# Recognition of a Parabacteroides protein by a nanobody

The target is a Lin1244/Lin1753-like N-terminal domain-containing protein from Parabacteroides, or possibly one domain of it.

Target sequence: MSYKENYQRMIRRNKATGYAIYDCLLKAYRKHAESMDVSGITDRDISRISEMLLVSERWIRHILCKYHLFFVITDQYYPEEEWKDEETEV

Starting nanobody (VHH, 118 residues): QVKLEESGGGLVQAGGSLRLSCAASGSTSGIDLMGWFRQAPGKEREFVADIILSVDSTYYADSVKGRFTIYRDNYKNTVYLQMNSLKPEDTAVYYCNAADDDTRASYWGQGTQVTVSS

The predicted pose of the binder on its target:
């Protein structure tokens, strides 16, 4: 399956909550890169997102692992690609 | 409806090993997340480990990393928890949990007692 197909499958199964979790995960990853931190998404990031969105860490990890949208290196998660909606910002 | 049946609990000396089993039956087609929680007397139920069945992705509580291993049977709707290097603080009722990916419904087993003596 392509990354786009995997993303669409995640959204179909998880709806708005899946979109919110994914958006927060990408923002956490981008924030590391902006601060010259070479780390991926950490357990601390997952806990913070869980508290912010009021969703379980298990749900967040399920999204991280099931849909082939992220890969793991040394207990940290990295996006395979970074998905944007097909419609671009003006 | 999903039913979970735990087995394999018992009394064991510190440093010993046990293997817990959880068999799922009923309408299991939507079940993709299975795992274990535990509850000691007077404490809140706490997460131990889980596995995402479709991709065999495992996750562990820090307190059990390196000592416990969760895995599935490829031919059965059964998940196992191999518990090694057991400590008295692992004493608890262990509950199997399964979550339906479509409905978000959660199912619990009856629990199996694990007692680790010093």
């Amino acid at each position: 399956m392509s990354y786009k197909e995997n993303y669409q499958r995640m959204i179909r199964r998880n709806k708005a909550t899946g979109y919110a979790i994914y958006d927060c995960l990408l923002k956490a990853y981008r924030k590391h890169a902006e601060s010259m931190d070479v780390s991926g998404i950490t357990d601390r990031d997952i806990s913070r997102i869980s508290e912010m969105l009021l969703v379980s860490e298990r749900w967040i990890r399920h999204i991280l692992c099931k849909y082939h949208l992220f890969f793991v290196i040394t207990d940290q998660y990295y996006p395979e690609e970074e998905w944007k909606d097909e419609e671009t910002e003006v | 409806q999903v039913k979970l049946e735990e087995s394999g609990g018992g009394l064991v000396q510190a440093g010993g090993s046990l293997r817990l089993s959880c068999a799922a039956s009923g309408s299991t087609s939507g079940i993709d997340l299975m795992g274990w929680f535990r509850q000691a007397p007077g404490k809140e139920r706490e997460f131990v480990a889980d596995i995402i069945l479709s991709v065999d992705s495992t996750y562990y509580a820090d307190s059990v990393k390196g000592r416990f291993t969760i895995y599935r049977d490829n031919y059965k709707n059964t998940v196992y928890l191999q518990m090694n290097s057991l400590k008295p603080e692992d004493t608890a009722v262990y509950y199997c949990n399964a979550a339906d990916d479509d409905t978000r419904a959660s199912y619990w087993g009856q629990g199996t007692q694990v007692t680790v003596s010093s």

Residues are numbered sequentially along each chain, with no antibody numbering scheme. All structures and binding effects here are computed, not measured, and may be mistaken.

The site is mostly helical and rich in basic side chains. Target R58 meets binder L33, F37, F47, D50 and N97. The binder's CDR2 loop runs along target D43, R61, H62, C65 and K66, while D32 of CDR1 also reaches target H62 and K66. CDR3 engages target R13, N14 and W59.

Each step mutates the best binder so far, called the reference, and is judged against it.

## 1. S54D and D102Y

The S54D/D102Y variant's predicted grip on the target is far looser than before. In the reference, binder S54 hydrogen-bonds to target K66, and binder D102 forms a salt bridge with target R13. An aspartate could in principle pair with the lysine, while tyrosine gives up a charge. The variant has no reliable modelled placement, however, so neither effect can be checked.

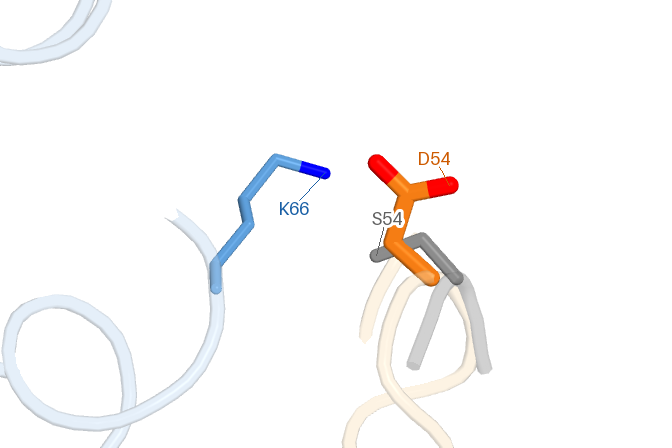
S54D beside target K66, overlaid on the reference pose, with the old side chain gray, the new one orange and the target blue. Here and below, any dashes link polar atoms that lie close in one sampled model; the text counts only contacts that most of the models share.

## 2. D50S and I52L

Adding D50S and I52L to the binder should make binding much weaker. Binder D50 pairs with target R58, and binder I52 rests against target H62. Serine cannot balance the arginine's charge, and leucine moves the side chain's branch point. Either could explain why no dependable complex emerges.

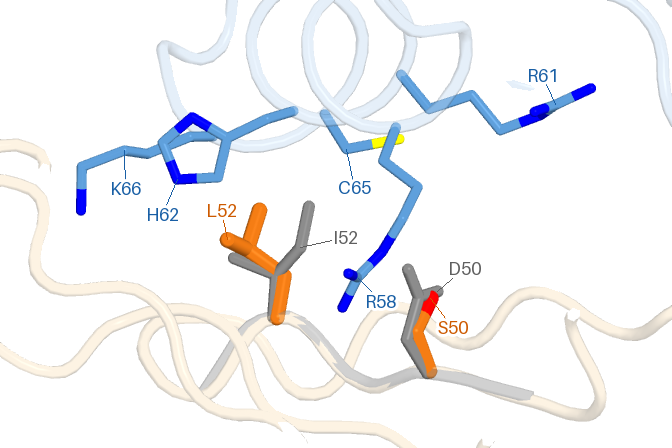
I52L and D50S on the reference pose, with target R58, R61, H62, C65 and K66.

## 3. L33H and S54R

The L33H/S54R mutant is expected to bind far less avidly than the reference. Histidine makes the binder surface against target R58 more polar, and arginine puts a positive charge where serine hydrogen-bonds to target K66. Repulsion is plausible, though the new geometry is uncertain.

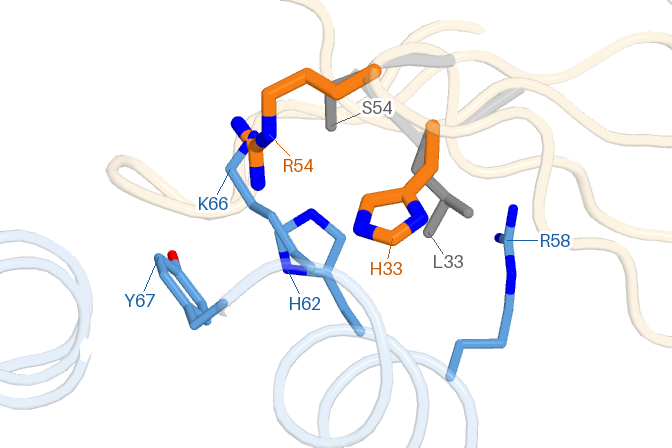
L33H and S54R on the reference pose, with target R58, H62, K66 and Y67.

## 4. Y59F, N97G and R104M

For Y59F, N97G and R104M, the computed verdict is a large loss. All three remove hydrogen-bonding groups: binder Y59 bonds to target D43 and R61, binder N97 to target R58, and binder R104 to target N14. Phenylalanine and methionine still offer surface for packing, but the variant finds no convincing fit.

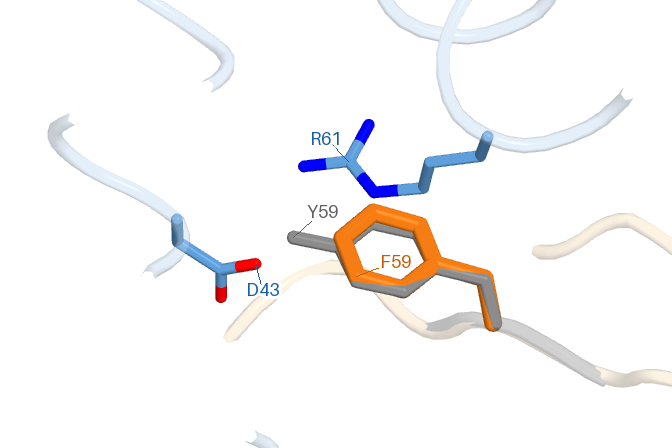
Y59F on the reference pose, with target D43 and R61.

## 5. L33M and R104G

With L33M and R104G in place, the binder is predicted to fall far short of the reference. Methionine is a more flexible substitute for the leucine against target R58. Glycine deletes the side chain that lies on target W59 and bonds to target N14. The deletion looks more drastic, but the pose is unresolved and the two effects cannot be separated.

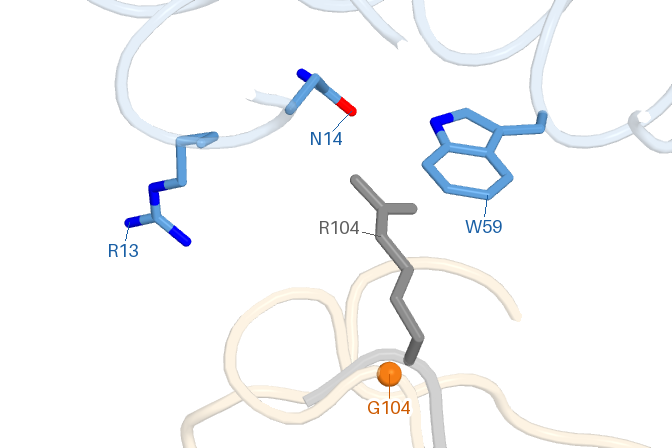
R104G on the reference pose, with target R13, N14 and W59.

## 6. I52H and R104N

Modelled binding after I52H and R104N is sharply reduced. A polar ring replaces the aliphatic contact with target H62. Asparagine can form hydrogen bonds, but is probably too short both to cover target W59 and to reach target N14. No trustworthy arrangement is available to confirm this.

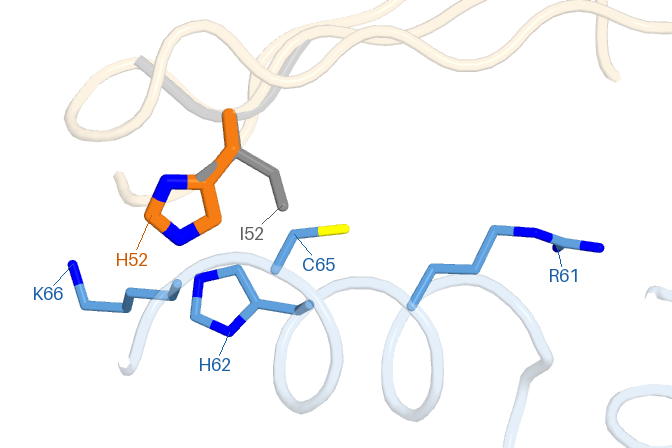
I52H on the reference pose, with target R61, H62, C65 and K66.

## 7. I52T and D101P

The I52T/D101P variant's computed hold on the target is much looser than the reference's. Threonine keeps isoleucine's branching but offers target H62 less nonpolar surface. Proline removes the salt bridge from binder D101 to target R13 and may distort CDR3. Where the variant would sit is unclear.

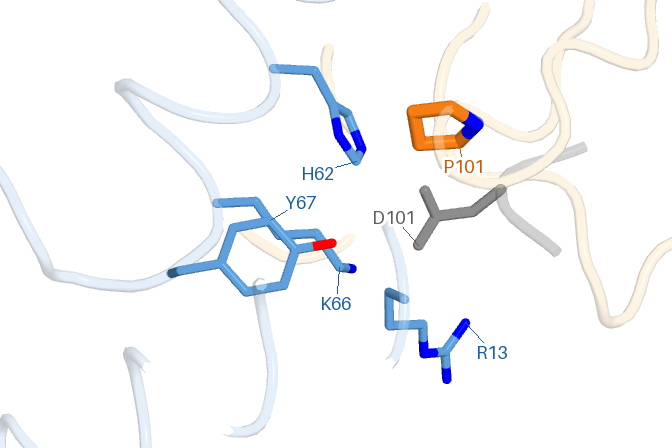
D101P on the reference pose, with target R13, H62, K66 and Y67.

## 8. G35N and R104W

Introducing G35N and R104W is expected to weaken binding greatly. Binder G35 only grazes target R58, and a side chain there might crowd the arginine. Tryptophan could conceivably stack on target W59, but lacks the flexible reach of binder R104 toward target N14. Both ideas remain conjecture without a settled pose.

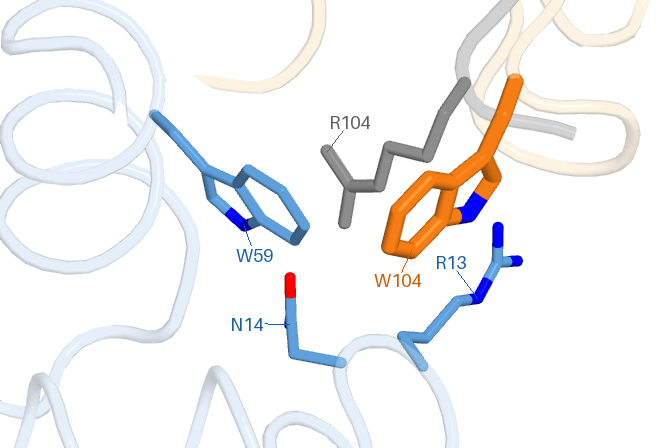
R104W on the reference pose, with target R13, N14 and W59.

## 9. V55S, D101P and R104D

The V55S/D101P/R104D mutant should, by prediction, bind far less avidly than the reference. It gives up the valine against target K66, the acid paired with target R13 and the long chain over target W59. No clear binding mode results. An acid at binder position 104 evidently does not rescue this combination, even near a basic site.

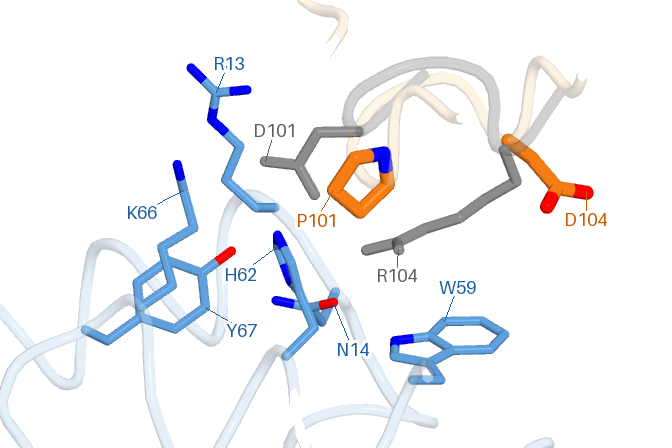
R104D and D101P on the reference pose, with target R13, N14, W59, H62, K66 and Y67.

## 10. I52L and D101T

The predicted verdict on I52L with D101T is a heavy loss. Leucine reshapes the surface facing target H62, and threonine cannot form a salt bridge with target R13. The variant cannot be placed reliably. As in step 2, I52L accompanies the removal of an acid, so its own cost is unknown.

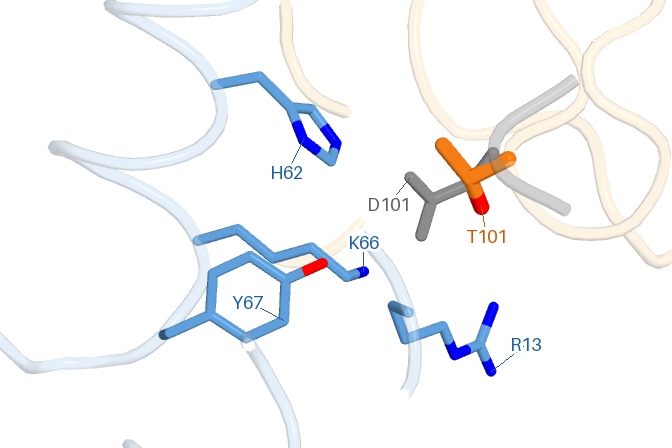
D101T on the reference pose, with target R13, H62, K66 and Y67.

## 11. G30S and R104K

With G30S and R104K in place, the binder is predicted to outbind the reference. Lysine preserves the packing on target W59 and the hydrogen bond to target N14, and adds a bond to the backbone of target R13. Elsewhere, binder Y59 loses its hydrogen bond to target R61.

Binder position 30 makes no lasting target contact before or after. Lysine's compact charged tip is therefore the more visible explanation, although it is not tested alone. Both mutations enter the reference.

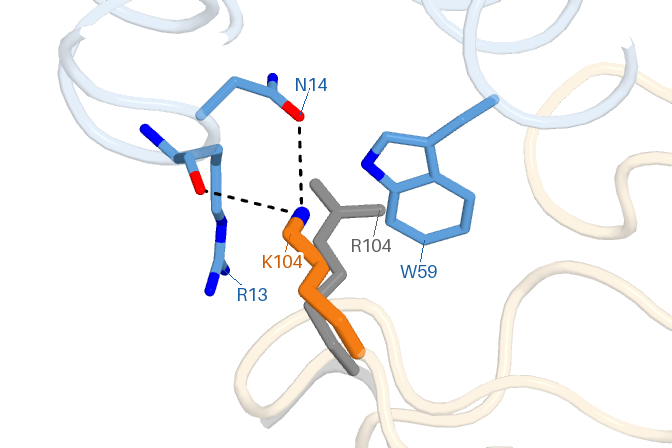
R104K with target R13, N14 and W59.

## 12. D32G and D101K

Computed binding after D32G and D101K is greatly reduced. Binder D32 hydrogen-bonds to target H62 and pairs with target K66, which in this reference is also the partner of binder D101. Removing both acids and adding a lysine probably spoils the charge match, though no credible pose shows the consequences.

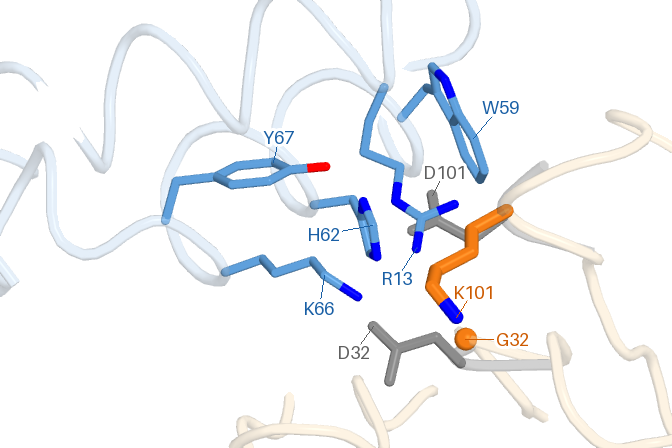
D101K and D32G on the reference pose, with target R13, W59, H62, K66 and Y67.

## 13. A99I and K104R

The A99I/K104R variant's predicted grip is about as tight as before. Isoleucine packs against target W59, which alanine only brushes, and binder D101 gains a hydrogen bond to target H62. Arginine stays on target W59 but loses lysine's bonds to target N14 and the R13 backbone. Gains and losses may cancel, and the reference stands.

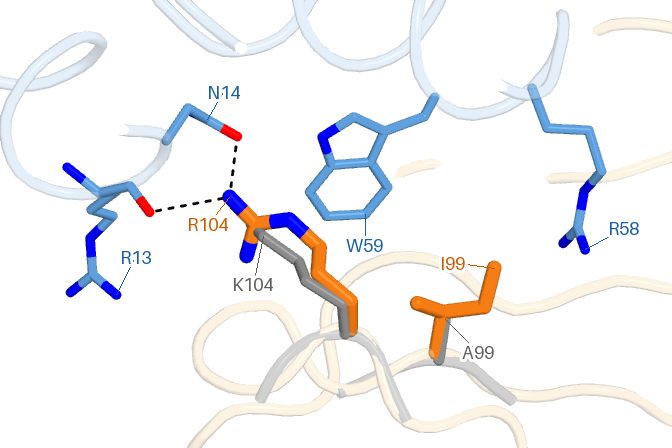
K104R and A99I with target R13, N14, R58 and W59.

## 14. I52A and D102Y

Adding I52A and D102Y is predicted to make binding weaker. Alanine scarcely reaches target H62. Tyrosine trades the salt bridge with target R13 for a hydrogen bond and packing, while binder V55 gains contact with target C65 and binder D101 with target R13. The lost isoleucine bulk may outweigh these additions. Neither mutation is kept.

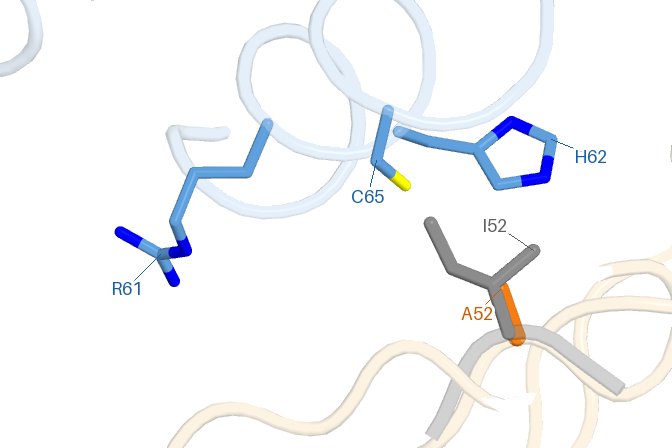
I52A with target R61, H62 and C65.

## 15. L33E, Y59G and K104M

The L33E/Y59G/K104M mutant is expected to bind much less avidly than the reference. Glutamate might attract target R58, but replaces a nonpolar contact. Glycine removes the ring lying on target D43 and R61, and methionine lacks lysine's hydrogen-bonding tip. The resulting complex is too uncertain to interpret.

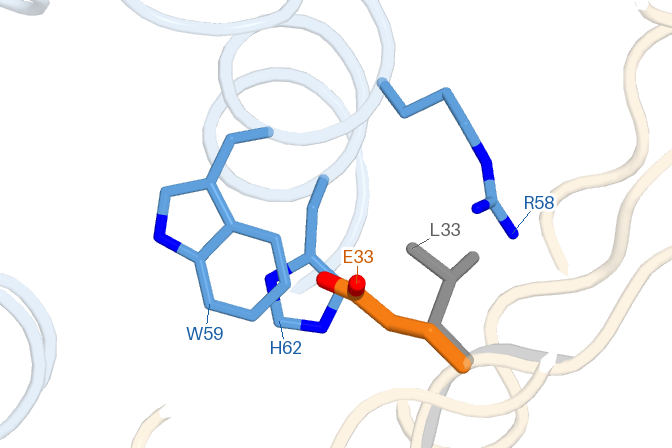
L33E on the reference pose, with target R58, W59 and H62.

## 16. D102T and K104N

For D102T and K104N, the modelled verdict is a large loss. Threonine makes only glancing contact with target R13 in place of a salt bridge. Asparagine hardly meets target W59 and loses lysine's hydrogen bonds, which suggests that reach matters here. Binder Y59 regains its bond to target R61, but binder D32 loses its bond to target H62 and binder V55 its packing on target K66.

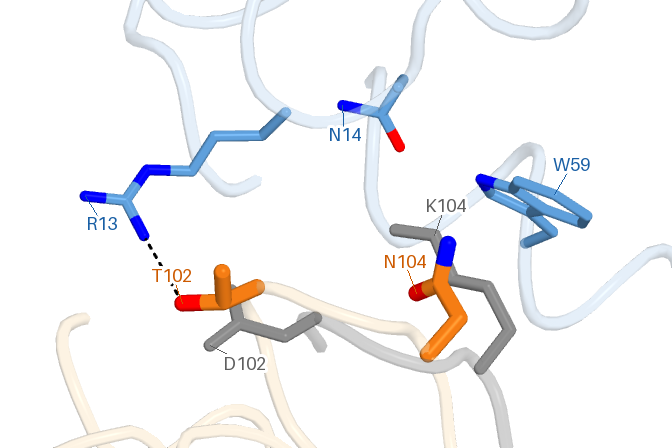
K104N and D102T with target R13, N14 and W59.

## 17. M34V and D102L

Carrying M34V and D102L, the binder is expected to outperform the reference. Leucine lies against target R13 instead of pairing with its charge, and binder D101 gains packing on the same arginine. An arginine's methylene chain and flat head can both accept nonpolar neighbours, which may explain the result. Binder position 34 only skims target R58 either way, though valine could act indirectly. Both mutations are carried forward.

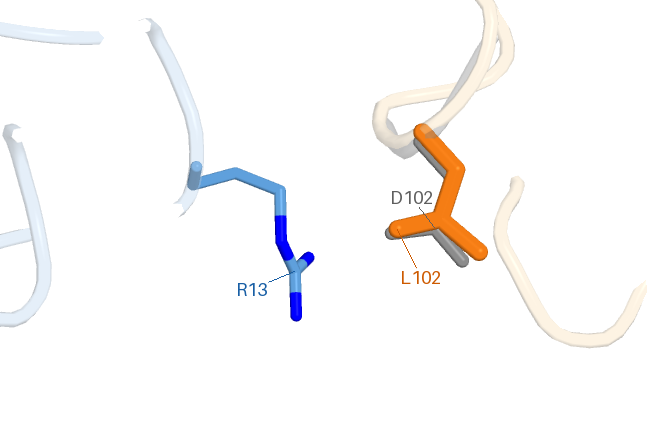
D102L with target R13.

## 18. S29D, D56G and S57N

Predicted binding after S29D, D56G and S57N is improved. Binder S57 has by now only a marginal contact with target C65, and asparagine packs against it. Binder L33 gains contact with target W59 and H62, and binder D50 packs on target R58 as binder F47 ceases to.

Binder positions 29 and 56 have no persistent target contact in either design. Glycine may let CDR2 settle differently, but the credit cannot be divided. All three mutations join the reference.

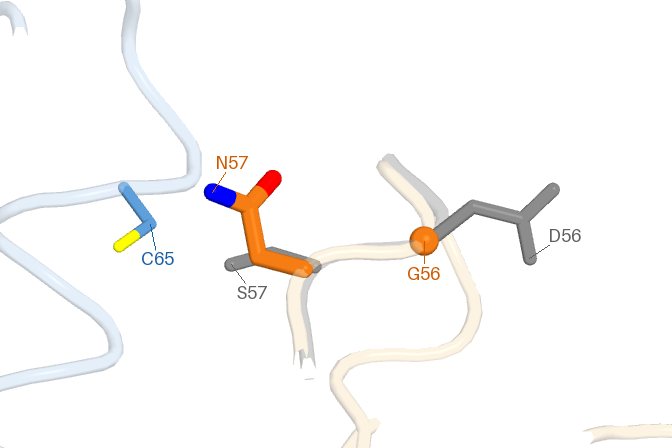
S57N and D56G with target C65.

## 19. A99L and D101G

The A99L/D101G variant's modelled grip is far looser than before. In this reference, binder A99 and D101 both rest on target W59, and D101 also packs and forms a salt bridge with target R13. Neither replacement keeps a stable contact, and binder L33 loses its packing on target W59. Since isoleucine is tolerated at position 99 in step 13, leucine's shape or the missing aspartate is a likelier cause than bulk alone.

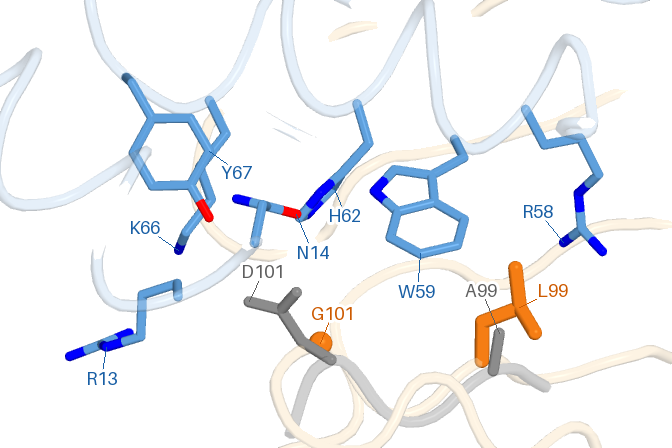
D101G and A99L with target R13, N14, R58, W59, H62, K66 and Y67.

## The final design

The best design is that of step 18, which carries S29D, G30S, M34V, D56G, S57N, D102L and R104K. It is predicted to bind far better than the starting nanobody, and its interface is modelled with confidence.

Final sequence: QVKLEESGGGLVQAGGSLRLSCAASGSTDSIDLVGWFRQAPGKEREFVADIILSVGNTYYADSVKGRFTIYRDNYKNTVYLQMNSLKPEDTAVYYCNAADDLTKASYWGQGTQVTVSS

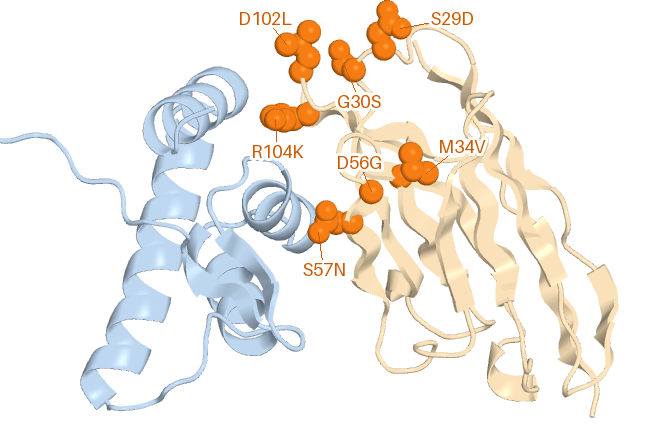
The final complex, with the target pale blue, the binder pale orange and side chains that differ from the start as orange spheres.

## What this target wants

The predictions favor acids facing the target's basic residues: binder D32 at target K66, D50 at target R58 and D101 at target R13. Around these pairs they favor nonpolar packing, with binder L33 and F37 on target R58, I52 on target H62 and C65, and V55 on target K66. Binder Y59 offers a ring and a hydroxyl at target D43, while binder S54 and N97 hydrogen-bond to target K66 and R58 respectively.

At binder position 104, the favored side chain is long and positively charged, with lysine spanning target W59 and N14 in the best design. Binder position 102 need not be acidic, since leucine serves against target R13, and binder N57 fits against target C65.

The predictions disfavor variants that remove the acids at binder positions 32, 50 or 101, add positive charge near target K66, replace binder I52 or Y59, or shorten binder residue 104. Because every step combines mutations, each of these preferences is an inference from combinations.